A binder for this site on YcfA, a putative RNA-binding protein of the HicA-like mRNA interferase family from the Terrabacteria group, faced a surface of mixed chemistry. Acidic and basic side chains lay side by side on a helix, next to strands and loops bearing both nonpolar and polar groups.

Target sequence: MSPRQFPVCSGTDVVRALEKCGFEVVATRGSHCKLRQFAEDETRTVIVPLHDTLAVGTLASIVRQAGRTSERLRDLL

Starting nanobody (VHH) sequence: QVQLVESGGGLVQVGGSLRLSCVVSGSILSNSLMGWYRQAPGKRREMVADINNNGSTNYAGSVKGRFTISRDNAKKTSYLQMNNVKPEDTGVYYCRLISTGAYWGQGTQVTVSS

Structure prediction before any mutation:
Amino acid sequence: MSPRQFPVCSGTDVVRALEKCGFEVVATRGSHCKLRQFAEDETRTVIVPLHDTLAVGTLASIVRQAGRTSERLRDLL
Amino acid sequence: QVQLVESGGGLVQVGGSLRLSCVVSGSILSNSLMGWYRQAPGKRREMVADINNNGSTNYAGSVKGRFTISRDNAKKTSYLQMNNVKPEDTGVYYCRLISTGAYWGQGTQVTVSS
């Protein structure tokens, strides 16, 4: 996968996409937003910086943190 | 201190229109997400619409084509234009802001009557 797989995204674009994937905003501290997805066998947490433009590495890390929802999240970005 | 104040709720006849406003006091990030949620009696709060800082919008399927969200960044205000309202649109409407925190307004009642 090349770096060009990710479009230019803001933090709130990612929060919106995570919410569409069933994550819920549970807390915000400073400019960082914590979301959680509750499933029968696990709870998954993603932390999103609320920056105007997220670095490609940050986006990749967020997608990995989404775990088994990572493909759906990628499609929504 | 960030506070959200909704206004514009009230009684509206089926097929009518209503415009809700949400004014944010305090500082907000340039990259912020403004939204409207609603809660009908006995139901969970559900997303109605949201709009990010670049004007990209998202709508619940049940309101798409009837409701329009917009924002005025200079006034730190979001608007929900509700057209062709239906009885199922009845509920308490909450504005929401994702910025330096996750903030909710106190809610404004919308009641659709025949």

All structures and binding outcomes here came from evaluating computer-built interfaces, and none was measured. Residues are numbered sequentially along each chain, without an antibody numbering scheme. Each mutant was made from the incumbent, the best design up to that point, and compared with it.

With S30N in CDR1, the predicted affinity for the target stayed about where it was. The serine had hydrogen-bonded to target D52, whereas the asparagine only grazed that loop residue. The bond therefore seemed to contribute little, and the starting design remained the incumbent.

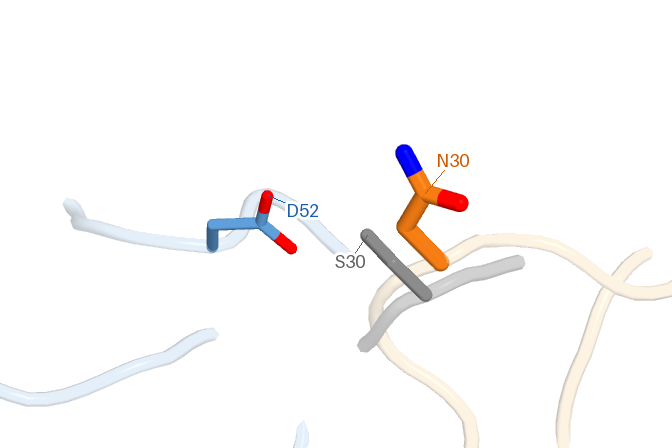
S30N beside target D52, with the old side chain in gray, the new one in orange and the target in blue. Each close-up shows one of several predicted models, with close polar atoms joined by dashes; the text goes by what most predictions agree on, which may be fewer bonds.

I98E in CDR3 was predicted to be highly unfavorable. The isoleucine had rested against target V25 and L50, and the mutant could not be placed on the target with confidence. A carboxylate would probably have had to shed water among these nonpolar residues with no partner to repay the cost.

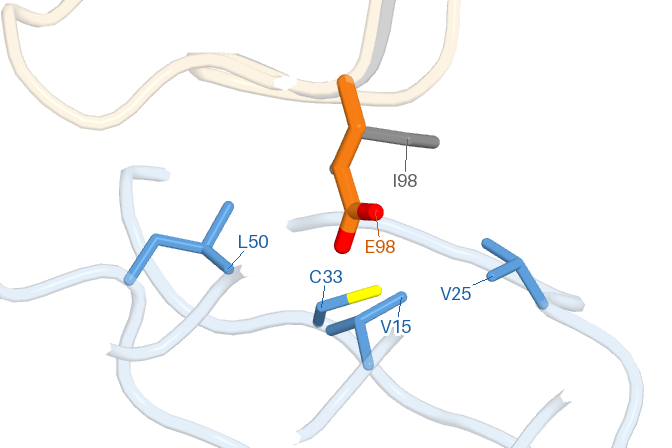
I98E laid onto the earlier design's pose, with target V15, V25, C33 and L50.

With N52I in CDR2, modelled binding was weaker than for the incumbent. A hydrogen bond to target D13 gave way to packing against target R16. Binder N31 also rearranged, gaining some contacts but losing its side-chain hydrogen bonds to target T12 and to the backbone of target H51. The added packing apparently did not make up for the polar contacts lost.

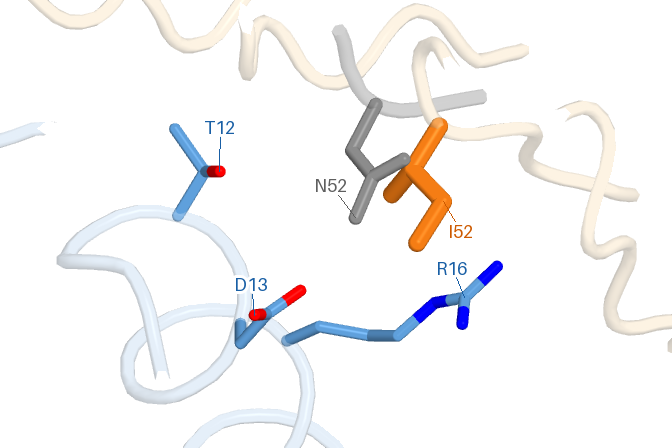
N52I with target T12, D13 and R16.

L33E in CDR1 was computed to be strongly negative for binding. The leucine had lain against T12 on the target helix, and no reliable pose emerged for the glutamate mutant. A likely reason was that a charge had replaced a nonpolar contact on a helix already carrying the acids D13 and E19.

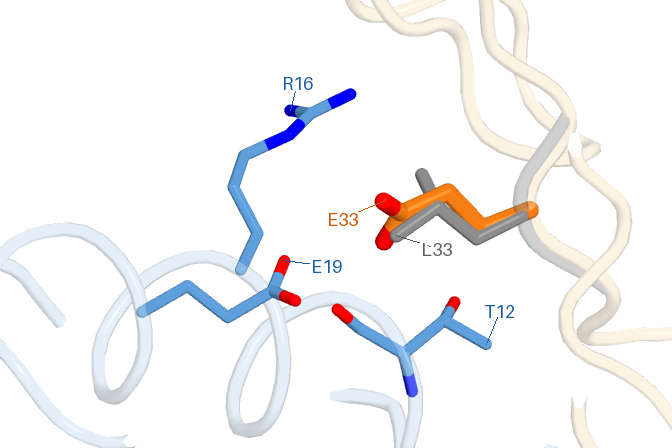
L33E laid onto the earlier design's pose, with target T12, R16 and E19.

What D50S in CDR2 did to predicted binding was strengthen it. The aspartate had formed a salt bridge with target R16 but had also sat close to the like charge of target E19, which the serine only brushed. The pose shifted: binder L33 settled against target V15 and R16, and framework Y37 gained a hydrogen bond to target E19, while binder S30 and N31 gave up hydrogen bonds. Relief of the repulsion, together with the new fit, plausibly outweighed the lost salt bridge. The D50S mutant became the incumbent.

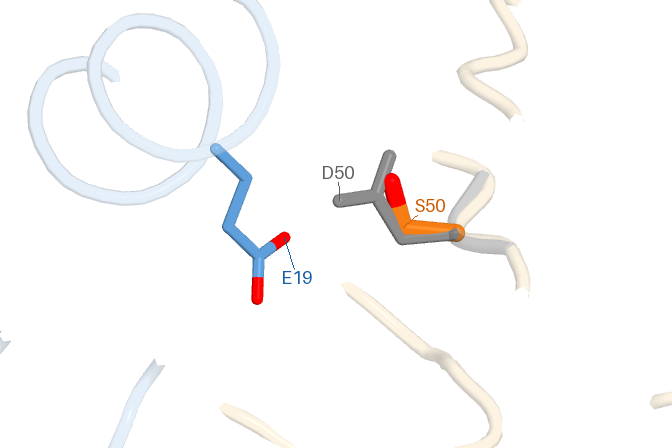
D50S with target E19, the old binder laid onto the new pose.

With N58D in CDR2, predicted affinity fell sharply. In the incumbent, the asparagine hydrogen-bonded to the backbone of target E19 and leaned on target K20. The aspartate kept that packing and added a salt bridge to the lysine, but lost the backbone bond, presumably because it had no amide hydrogen to donate. The pose also moved, separating binder N31 from its hydrogen bond to target S10 and undoing the packing of binder L33 and Y37 on target V15 and E24, respectively.

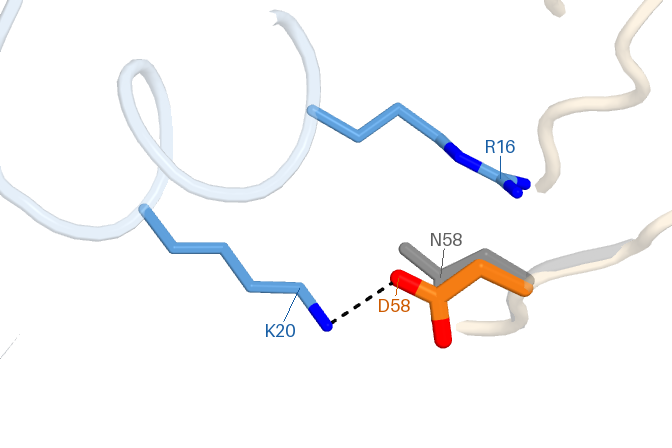
N58D with target R16 and K20, the old binder laid onto the new pose.

S56N in CDR2 came out as very unfavorable in the predictions. Both side chains made only glancing contact with target R16, so the local contacts did not explain the result. Elsewhere, the backbone of binder T57 gained a hydrogen bond to that arginine, while binder L33 lost its packing on target V15 and binder Y37 lost contacts with target E24 and the V25 backbone. The cost may have arisen at those other positions.

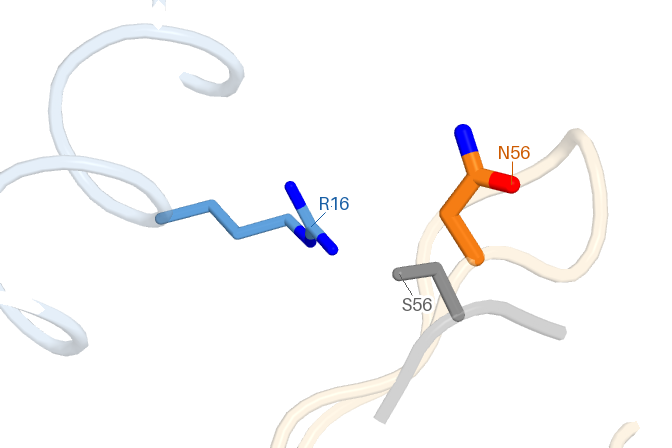
S56N with target R16.

With A102D in CDR3, computed binding was far weaker than for the incumbent. The alanine's methyl group had sat against target T28 on a strand, and the mutant had no dependable binding geometry. This close contact probably could not accommodate a larger, charged group.

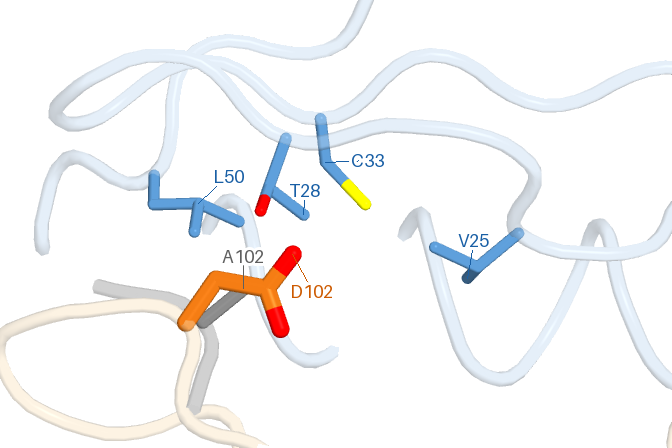
A102D laid onto the earlier design's pose, with target V25, T28, C33 and L50.

Against the incumbent, the computed outcome of I98V was flat. In the pose adopted after D50S, the isoleucine contacted target T12, V15 and L50. The shorter valine kept the latter two, which suggested that a smaller side chain sufficed as long as it stayed nonpolar. The mutation was not carried forward.

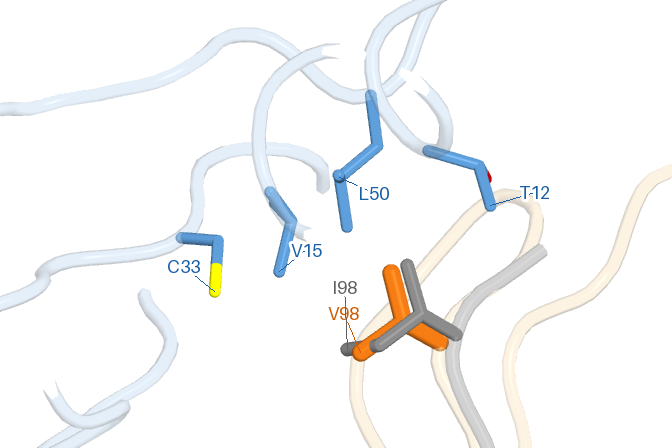
I98V with target T12, V15, C33 and L50.

The predicted effect of N58R was to weaken binding greatly. It removed the asparagine that had engaged the target's E19 backbone and K20, and no trustworthy pose was found to show what replaced those contacts. Arginine may have been too long for the backbone bond, and it would have brought positive charge toward target R16 and K20. With either charge faring badly, a compact neutral amide seemed to be what suited this position.

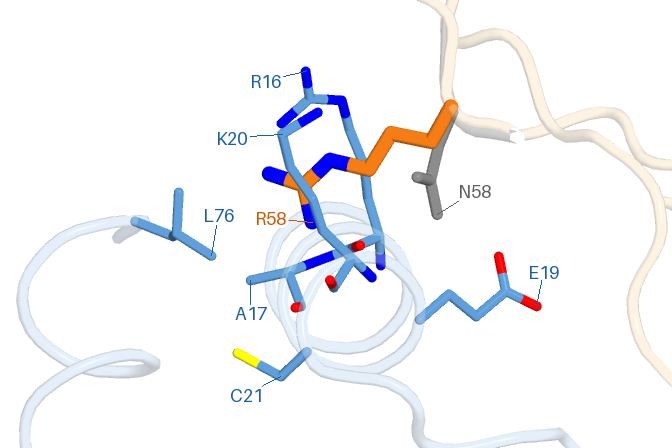
N58R laid onto the earlier design's pose, with target residues including R16, E19 and K20.

With S32L in CDR1, modelled affinity dropped steeply. The serine had lightly touched target T12, whereas the leucine found no lasting contact, and the backbone of binder M47 lost its hydrogen bond to target E24. The added bulk may have disturbed the loop between binder N31 and L33, though the contacts alone did not account for so large a drop.

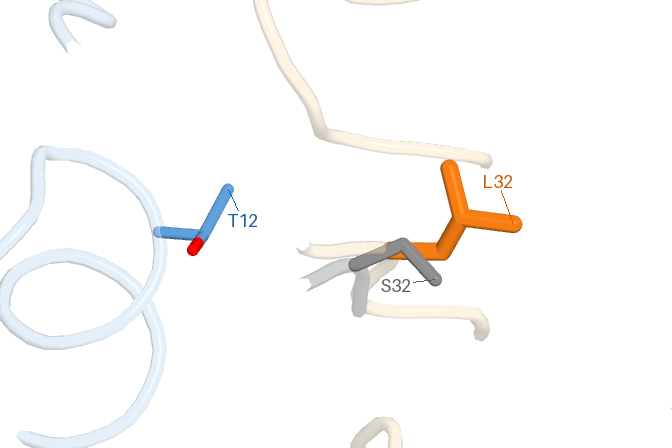
S32L with target T12.

I98L was predicted to be favorable. Leucine retained the packing on target V15 and L50 and exchanged target T12 for C33, on a strand. The backbone of binder N31 also gained a hydrogen bond to target T12, and framework W104 gained one to target T28. Since the two side chains are isomers, the benefit probably came from shape, with branching farther from the backbone fitting this nonpolar patch better. D50S+I98L became the incumbent.

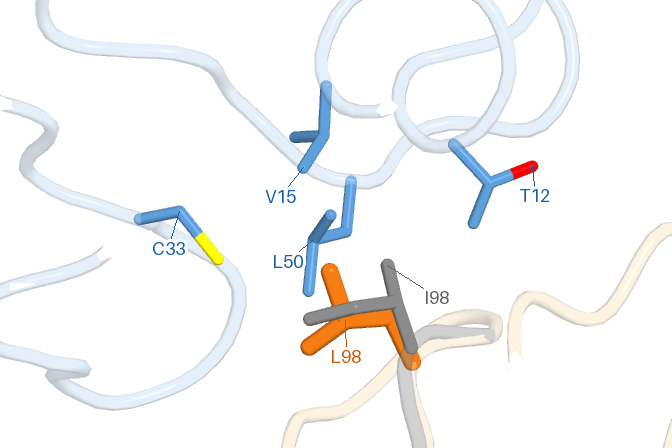
I98L with target T12, V15, C33 and L50.

With N58D in place, now on the D50S+I98L background, predicted binding was far weaker than for the incumbent. The aspartate formed salt bridges with both target R16 and K20, yet again lacked the asparagine's bond to the target E19 backbone. Binder N31 traded its hydrogen bond to target S10 for packing, and target E24 lost its salt bridge with binder R44 and its hydrogen bond with the binder M47 backbone. Local charge pairing apparently could not compensate for these losses.

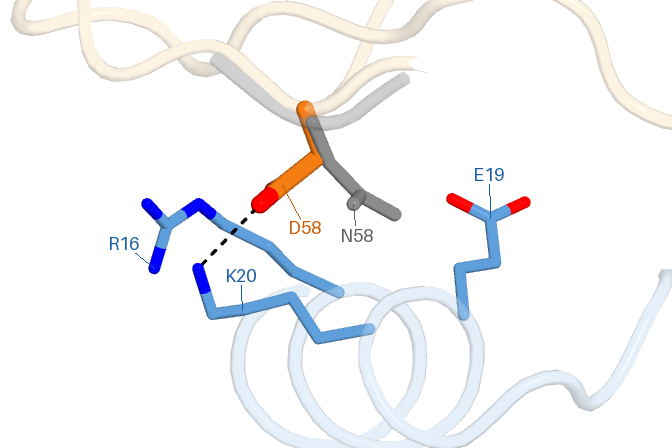
N58D with target R16, E19 and K20.

S99D in CDR3 gave a heavily negative computed outcome. The serine had only skimmed target T12 and L50, and the mutant's position on the target was too uncertain to read contacts from. One possible cause was the arrival of a carboxylate beside the nonpolar patch occupied by binder L98.

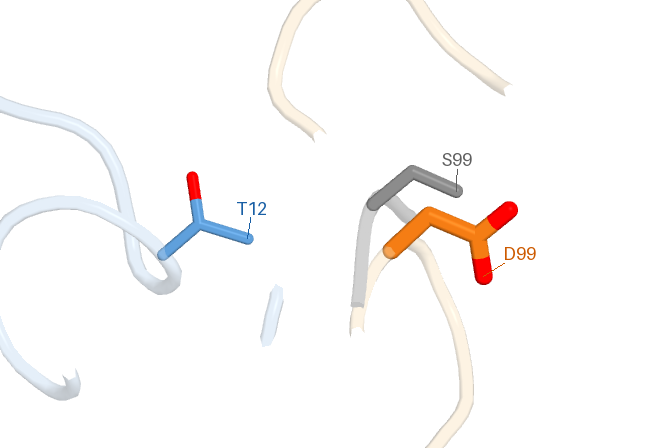
S99D laid onto the earlier design's pose, with target T12.

What T100V in CDR3 did to predicted binding was leave it essentially as it was. Threonine and the similarly shaped valine both made marginal contact with target S31, L50 and D52, so the hydroxyl seemed dispensable. A new hydrogen bond from the binder T57 backbone to target K20 brought no evident benefit, and the incumbent was retained.

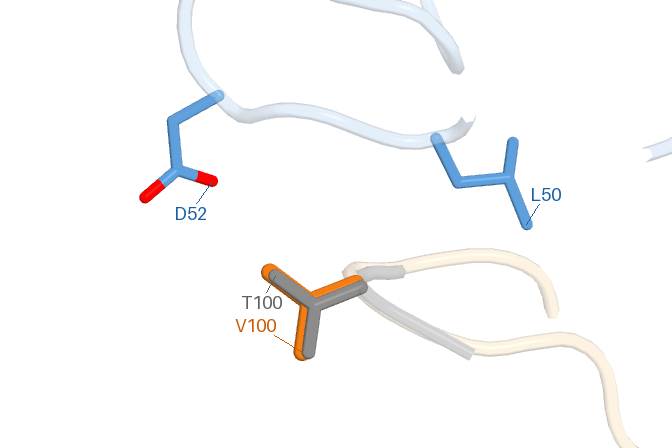
T100V with target L50 and D52.

With G101A in CDR3, expected affinity held roughly steady. The glycine had just reached target L50, and the alanine added only faint contact with target G30 and S31. Binder S50 lost a hydrogen bond that it made to target E19 in the incumbent, at no apparent net cost. The mutation was not kept.

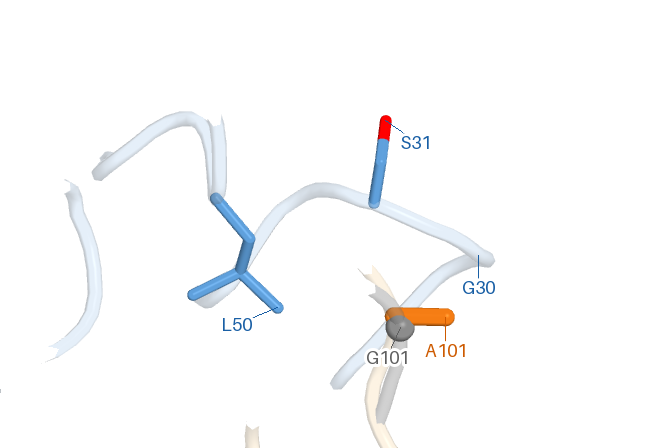
G101A with target G30, S31 and L50.

The best design overall was D50S+I98L, which had a confidently modelled interface and was predicted to bind far better than the starting nanobody.

Final sequence: QVQLVESGGGLVQVGGSLRLSCVVSGSILSNSLMGWYRQAPGKRREMVASINNNGSTNYAGSVKGRFTISRDNAKKTSYLQMNNVKPEDTGVYYCRLLSTGAYWGQGTQVTVSS

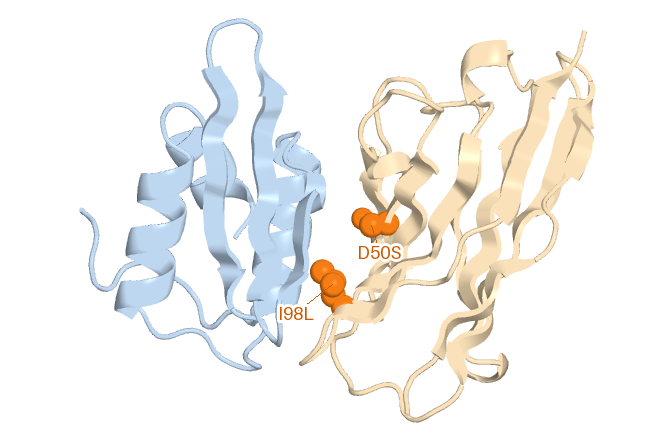
The whole final complex, with the target in pale blue, the binder in pale orange and the side chains changed by D50S+I98L as orange spheres.

Taken together, the predictions favored nonpolar side chains on the target's nonpolar surface. Binder position 98 did best as leucine against target V15, C33 and L50, with isoleucine and valine behind it. Binder L33 covered target V15 and R16, and the small A102 met target T28. Along the target helix, the predictions favored neutral polar residues in CDR2: serine at 50 near target E19, asparagine at 52 by target R16, and asparagine at 58 for the target E19 backbone. Binder positions 30, 100 and 101 tolerated the conservative mutations tried.

Other binder residues supported the final model, although no mutant tested them. N31 hydrogen-bonded to target S10 and T12, and R96 paired with target E19. The framework contributed through Y37 and M47 at target E19 and E24, R44 at target E24 and F38, and W104 at target V25 and T28.

The predictions argued against acidic side chains at binder positions 33, 50, 58, 98, 99 and 102, even where a salt bridge was available. They also disfavored arginine at 58, isoleucine at 52 and the larger replacements tried for the serines at 32 and 56. What they favored for this target was a well-shaped nonpolar contact, flanked by compact, uncharged hydrogen-bonding groups, with no binder carboxylate facing target E19.